The target is a DNA-binding transcriptional regulator of the MarR family, from Actinomycetes.

Target sequence: MQRAPERLSSGEIAVWRKFLRAHATVVRQLEADLLGAHSLPLASYDVLVQLVEAPEHKLRMTELADAVLLSRSGLTRLVDRLEREGLVTREACVSDARGLFAVLTQAGYDRLRSATGTHLRGVSELVVSKLDPEDLAALDRAMDKLLS

Starting binder sequence: LTQKEEDDLSFLLFVFMRMYDKLRPIASGAQKRTLDRLKRQVEAAYNANNQARQEEVLAQVIVARRAILAEQ

Predicted complex (target, then binder):
């Protein structure tokens, strides 16, 4: 058990506040960009991303709900909308007659592919372009420590 | 490169790295070495603007994933 950390200095509190505000500001703008360019809310984008990285581009509805931090009913409503748009379909689970997979369609894949371009350009413009190489390297080291 | 071509390169790298981040912590030592080799290969392909090679590497990480998950 490591020692309890010292009380935060005012400068340390300010850095923590900047971390939180920078993250919120960037994420809010990235979400606005996806909605404006692709009519794709963040929650919908997150579903498509989870599916594309999953085996066969599909996940059980229970697994998907956990991955996107939604209730089962919240996910069901979101998947209903995505299915109406042709971006996701449902398939029965072979091993569980009552279970369903959410499955990424070709249209969903294509939408995700173009939306991710918008997203990553936003990351470049809102974050990376504002940091010189030394800042970026320091951030990388700091994040490694936080994620260790 | 066109914007679409740049976006496609970035997308394939993005998908690979998300899979890599989820797989590496649960992989064996030998599987970690395989994933790290694939990561170097996809990065090299990205830097060379070689989408076809990125797709080949992505197919390989999909095979590696199958083996890693089967051991869970």
């Amino acid at each position: 058990m490591q020692r309890a950390p010292e009380r935060l200095s005012s400068g340390e509190i300010a850095v923590w506040r900047k971390f939180l505000r920078a993250h919120a500001t960037v994420v809010r703008q990235l979400e606005a960009d996806l909605l404006g360019a692709h009519s794709l809310p963040l929650a919908s984008y997150d579903v498509l991303v989870q599916l594309v990285e999953a085996p066969e581009h599909k996940l059980r509805m229970t697994e998907l709900a956990d991955a996107v931090l939604l209730s089962r009913s919240g996910l069901t409503r979101l998947v209903d909308r995505l299915e109406r748009e042709g971006l996701v379909t449902r398939e029965a689970c072979v091993s569980d007659a009552r279970g369903l997979f959410a499955v990424l369609t070709q249209a969903g894949y294509d939408r995700l592919r173009s939306a991710t371009g918008t997203h990553l350009r936003g990351v470049s413009e809102l974050v990376v372009s504002k940091l010189d190489p030394e800042d970026l390297a320091a951030l990388d080291r700091a994040m490694d420590k936080l994620l260790s | 490169l066109t914007q679409k071509e740049e976006d496609d390169l970035s997308f394939l790298l993005f998908v690979f790295m998300r899979m890599y981040d989820k797989l590496r912590p649960i992989a064996s030592g030998a599987q970690k070495r395989t994933l790290d080799r694939l990561k170097r290969q996809v990065e090299a392909a990205y830097n060379a603007n070689n989408q076809a090679r990125q797709e080949e590497v992505l197919a390989q990480v999909i095979v590696a994933r199958r083996a890693i998950l089967a051991e869970q």

Every structure described here is computed, and every binding outcome is drawn from those predicted interfaces rather than from measurement.

The first variant carries Q60A in helix 3 of the binder, where Q60 makes no lasting contact with the target. Provided this replacement is present, the binder's hold is predicted to stay about the same. A60 is equally uninvolved, so shortening the side chain probably costs the interface nothing. The starting design remains the incumbent, the best design so far.

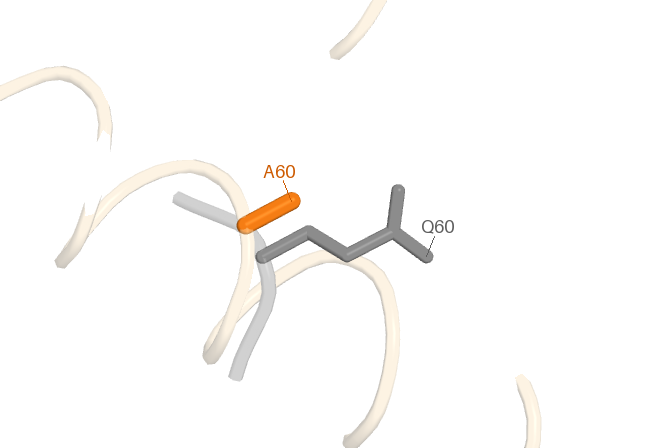
Q60A, with the old side chain in gray and the new one in orange; target residues are blue in these close-ups, but none is near enough to appear here. Only one of the repeated predictions is pictured each time, with dashes for its possible hydrogen bonds; the discussion ignores those that don't recur across predictions.

F11Y alters a ring in binder helix 1 that rests against the target's Y109, L112, R113 and T116. There is reason to expect that it makes binding neither stronger nor weaker. Y11 meets the same residues, suggesting that the site accommodates an added hydroxyl without profiting from it. The incumbent keeps F11.

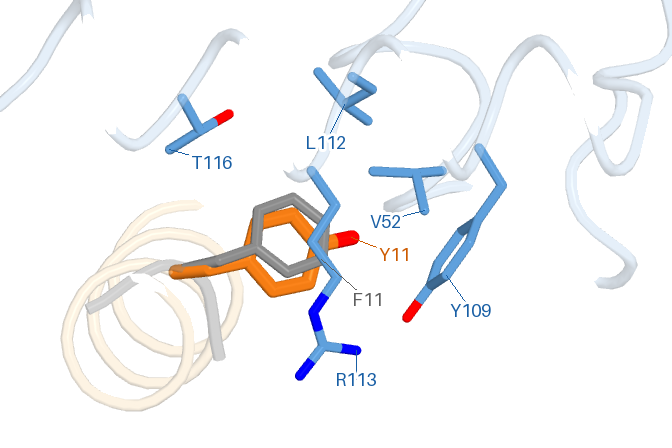
F11Y with target residues V52, Y109, L112, R113 and T116.

D7A and F14G come together in helix 1. The binder's D7 lies against the target's G117 and forms a salt bridge with R121, while its F14 covers the target's T116 and L120. In this variant, predicted recognition of the target is far poorer. No reliable bound arrangement emerges. Losing the charge, losing the ring or destabilizing the helix with glycine could each contribute, and neither replacement is kept.

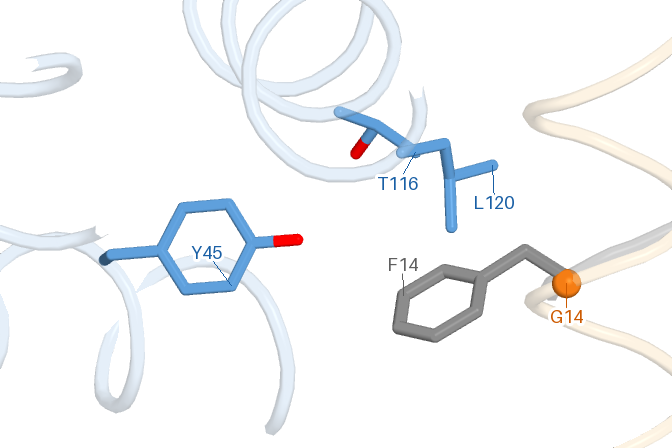
F14G with target residues Y45, T116 and L120.

Q3W replaces a helix 1 glutamine that leans on the target's R121, and F14H accompanies it at the ring over T116 and L120. If this pair is introduced, binding is expected to weaken greatly. Both new residues keep those partners, and binder V15 reaches target V52. However, the binder's D7 leaves G117, its K22 no longer lies against E53, and its R65 loses a hydrogen bond to the E53 backbone. Polar histidine may suit the leucine surface poorly, but its effect cannot be separated from that of W3. The incumbent stands.

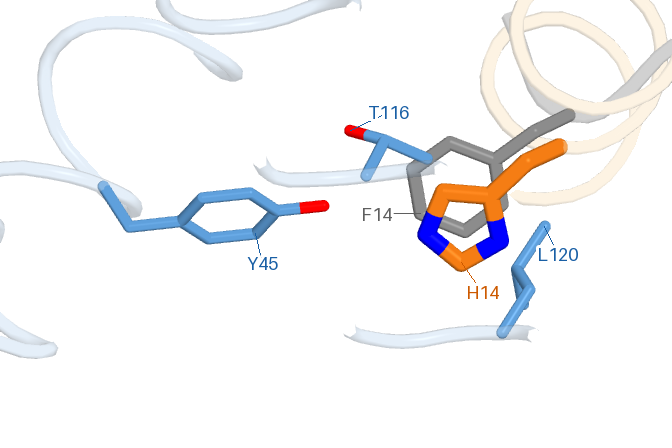
F14H with target residues Y45, T116 and L120.

F11Q returns to the binder ring seated among the target's Y109, L112, R113 and T116. With it in place, predicted binding falls steeply. The model finds no dependable way to dock this variant, which is discarded. Since tyrosine is tolerated, the site probably needs a broad aromatic face that a flexible amide cannot supply.

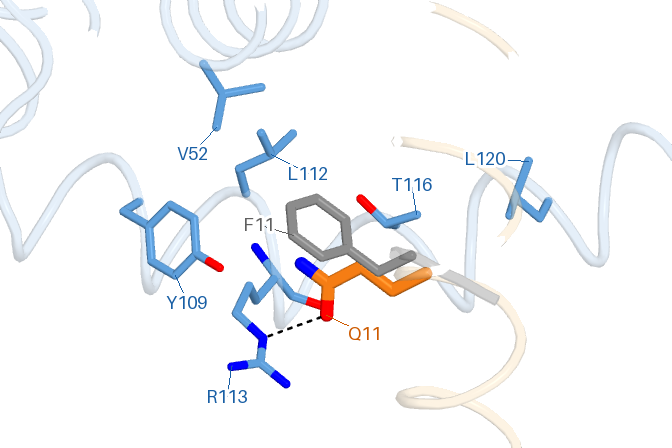
F11Q with target residues V52, Y109, L112, R113, T116 and L120.

D7Y changes the aspartate paired with the target's R121, while M19I changes a helix 1 methionine touching the target's E53. Provided both are present, the binder's hold is expected to loosen. Y7 still meets G117 and I19 still meets E53, but the salt bridge is gone and binder Q3 parts from R121. The missing charge is a plausible cause, although I19 may share responsibility. Neither is retained.

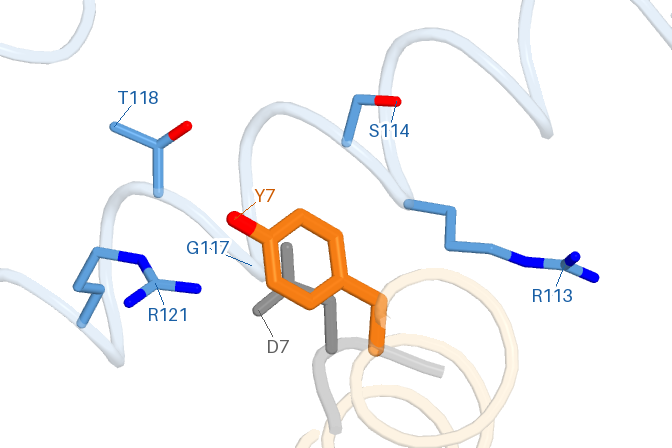
D7Y with target residues R113, S114, G117, T118 and R121.

D7N, made alone, exchanges the acid beside the target's G117 and R121 for an amide of similar size. There is reason to expect that it makes binding weaker. N7 forms a hydrogen bond to R121 in place of the salt bridge. The binder gains contacts with the target's H119 and V52, but its hold around E53 thins and its K4 approaches the similarly charged R113. With shape so nearly preserved, the negative charge appears to be what matters, and D7 stays.

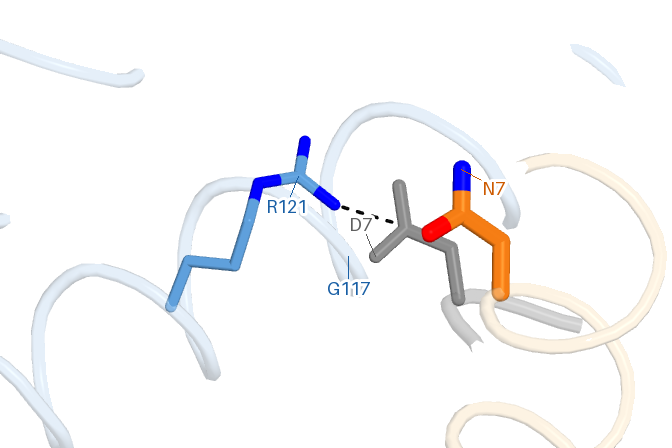
D7N with target residues G117 and R121.

D8L concerns the neighboring helix 1 aspartate, which lies along the target's R113 and forms a salt bridge with it. In the D8L variant, modelled recognition is poorer. L8 touches R113 but cannot answer its charge, the likely source of the loss. Farther away, binder V15 meets target V52, while binder K22 and R65 give up contacts around the target's E53 and P55. The incumbent is unchanged.

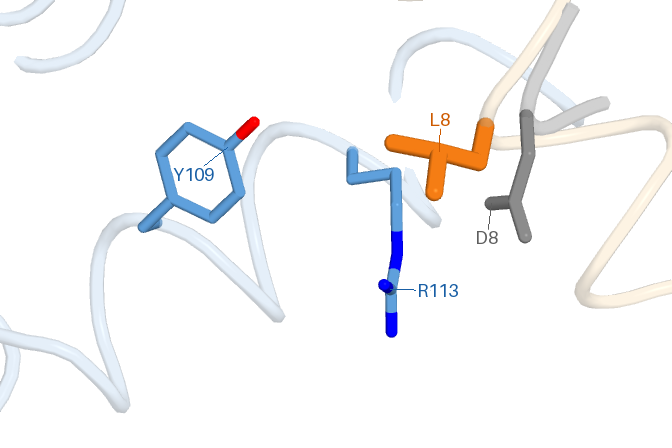
D8L with target residues Y109 and R113.

D8Y offers an aromatic ring in place of the same acidic partner of the target's R113. If it is introduced, binding is predicted to weaken. Y8 rests on R113, and the distant contacts shift just as they do with leucine. Aromatic rings can interact favorably with arginine, but here that seems a poor substitute for an ion pair, and D8 is retained.

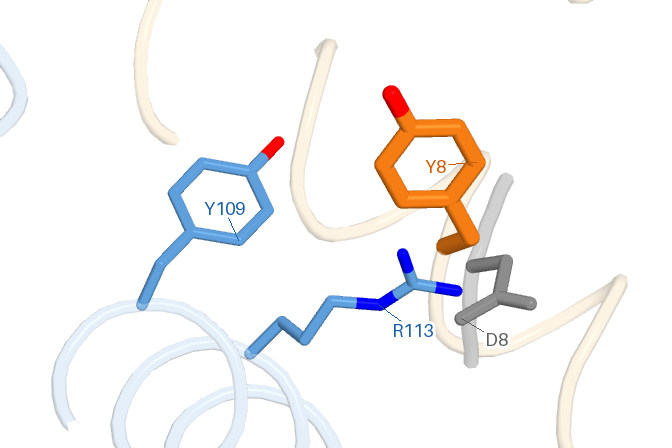
D8Y with target residues Y109 and R113.

S10D in helix 1 is combined with Q51E in helix 3. The binder's S10 only grazes the target's L120, and its Q51 only grazes R113. With these replacements in place, predicted binding rises. D10 remains marginal, whereas E51 forms a salt bridge with R113, so the arginine now meets acids from both helices. That bridge is the likelier explanation, though this variant does not isolate it. The design with D10 and E51 becomes the incumbent.

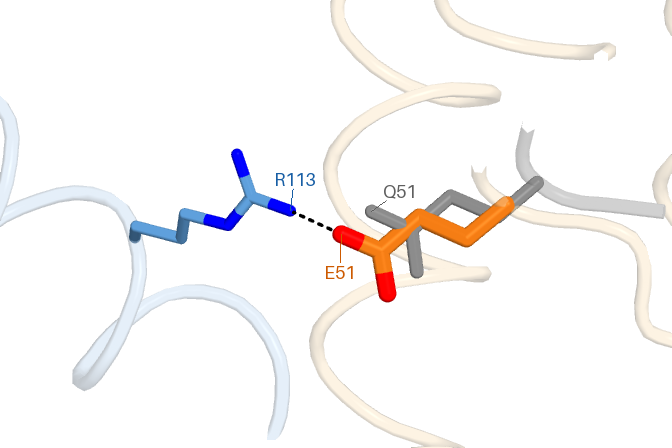
Q51E with target residue R113.

E51K reverses the charge of the binder glutamate now paired with the target's R113. Provided it is present, the binder's hold is predicted to loosen sharply. K51 sits near R113, as does binder K4, and the binder loses close contacts from D7 and D8 along with the hydrogen bond from R65. Repulsion in place of attraction probably unsettles the interface, so E51 stays.

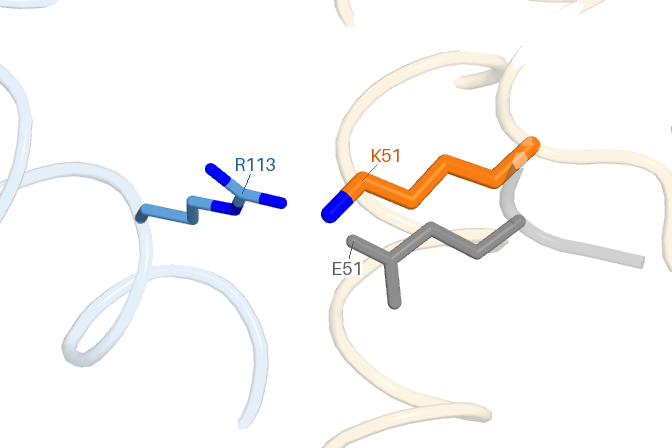
E51K with target residue R113.

D7K and R65D reverse charges at separate sites. Binder D7 pairs with the target's R121, while R65, in helix 3, donates a hydrogen bond to the target's E53 backbone and rests on P55. There is reason to expect that the pair makes binding much weaker. K7 faces the like charge of R121, and D65, unable to donate that bond, only brushes E53 and P55. Binder E51 also loses its bridge, and F14 loses a contact that it makes with target V49 in the incumbent. Either reversal could be costly, and both are dropped.

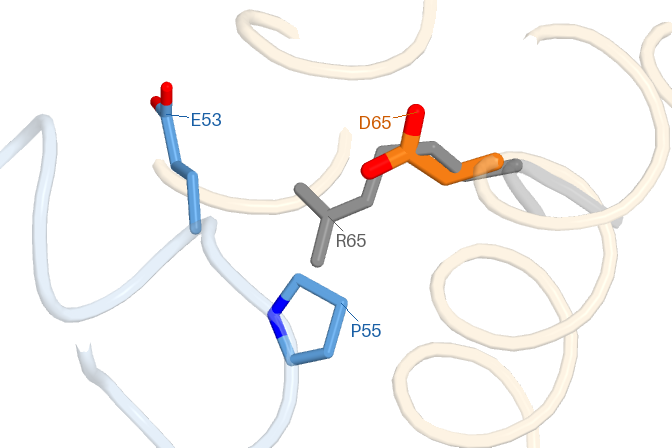
R65D with target residues E53 and P55, the old binder superimposed on the new pose.

E51R puts arginine in place of the binder's helix 3 partner for the target's R113. In this variant, computed recognition is far poorer. R51 finds no stable contact, binder K4 nears R113, and the binder's D7, F14 and R65 each lose an interaction. New contacts with the target's V52 and P55 apparently do not compensate. As with lysine, a positive charge seems unwelcome here, and the incumbent stands.

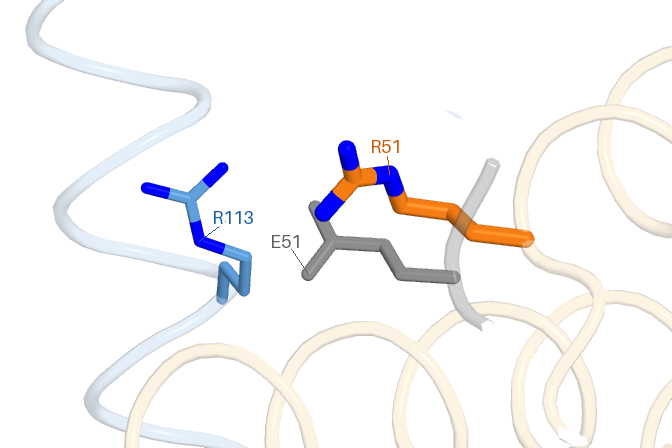
E51R with target residue R113.

E51S and R65M remove charges from helix 3, where E51 pairs with the target's R113 and R65 holds its E53 backbone and P55. If both are introduced, binding is expected to weaken greatly. Neither new residue engages the target consistently. Binder R66 instead reaches the target's V52 backbone and P55, while D7 and F14 slip from G117 and V49. This suggests a shifted, less favorable fit, for which neither replacement can be blamed alone. Both are set aside.

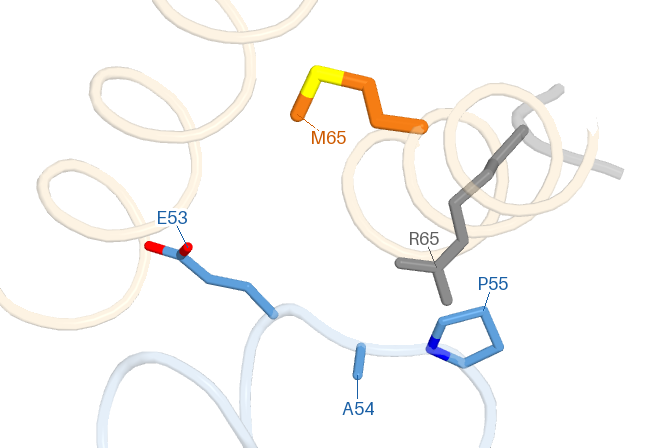
R65M with target residues E53, A54 and P55.

D8W and E51D alter binder acids that each form a salt bridge with the target's R113. With the pair in place, predicted binding falls steeply. W8 spreads over the target's Y109 and R113 without supplying a charge, D51 makes no persistent contact, and binder R65 loses its hydrogen bond. Aspartate may be too short to reach from position 51, although the tryptophan confounds that reading. The incumbent keeps D8 and E51.

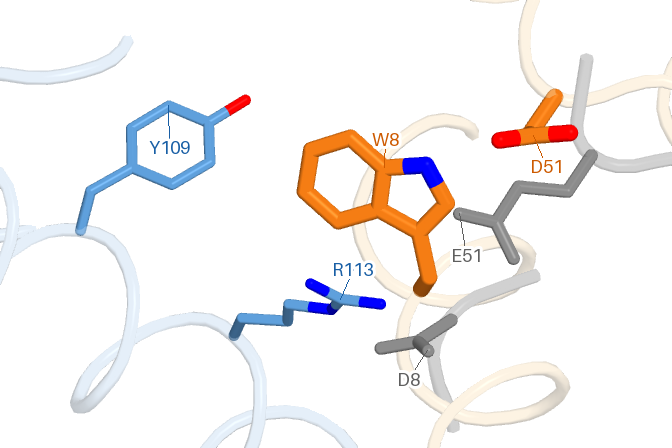
D8W and E51D with target residues Y109 and R113.

V61L changes a helix 3 valine that has no regular contact with the target. Provided it is present, the binder's hold is predicted to tighten. L61 also stays clear of the target, so the contacts do not explain the gain. Leucine favors helices more than valine does and might steady the binder's own fold, but this is conjecture. The variant becomes the incumbent.

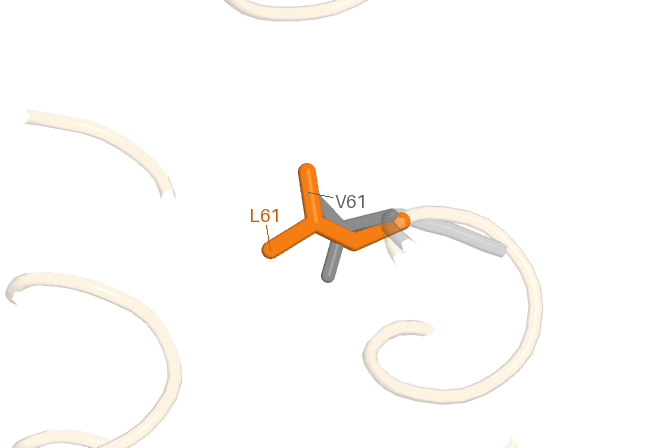
V61L, with no target residue near enough to be drawn.

D7M and F14W modify helix 1, where D7 meets the target's G117 and R121, and F14 covers its V49, T116 and L120. There is reason to expect that together they make binding much weaker. M7 shifts to the target's S114, while W14 keeps T116 and L120, adds H119 and forms a hydrogen bond to Y45. Meanwhile, binder E51 and R65 lose their holds on the target. The missing acid, the bulkier ring or both may displace helix 3, and neither replacement is kept.

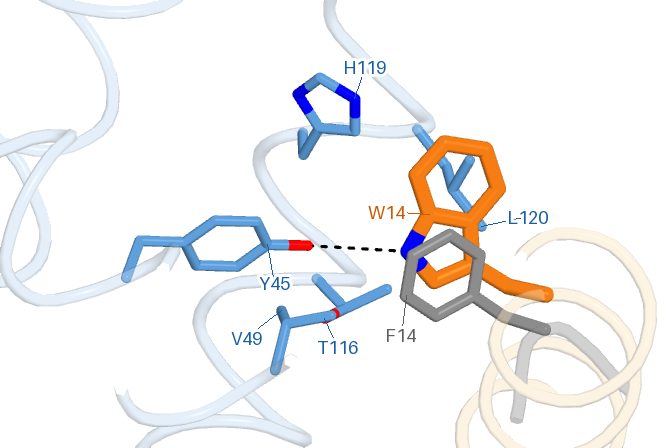
F14W with target residues Y45, V49, T116, H119 and L120.

The best design overall carries S10D, Q51E and V61L, and is predicted to bind better than the starting design, with a confidently modelled interface.

Final binder sequence: LTQKEEDDLDFLLFVFMRMYDKLRPIASGAQKRTLDRLKRQVEAAYNANNEARQEEVLAQLIVARRAILAEQ

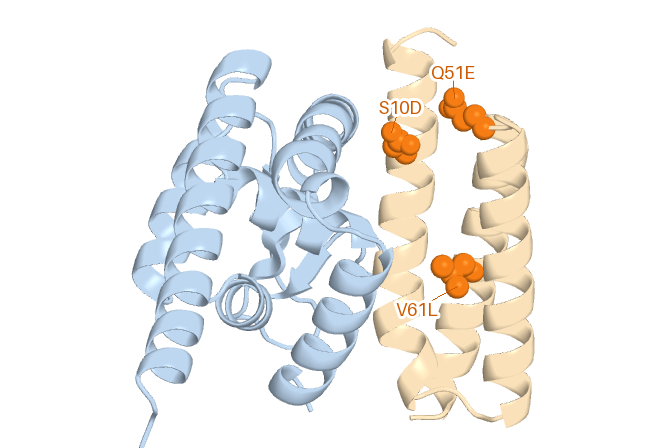
The final complex, with the target in pale blue, the binder in pale orange and the side chains that differ from the start as orange spheres.

The predictions favor a binder that combines aromatic packing with acids directed at the target's arginines. Binder position 11 needs a ring, phenylalanine or tyrosine, against the target's Y109, L112, R113 and T116. Phenylalanine is the best supported choice at position 14, over V49, T116 and L120, although its alternatives appear only alongside other replacements. Binder D7 should pair with the target's R121, and D8 and E51 with R113, which the binder's E55 also bridges in the final model. Around the target's E53 the charges are reversed: binder R18 and K22 supply salt bridges, though neither is varied here, and R65 holds the backbone and rests on P55. Leucine is preferred to valine at binder position 61, outside the interface. The predictions argue against neutral residues at binder positions 7 and 8, glutamine at 11 and positive charge at 51, and against giving up a salt bridge for additional packing.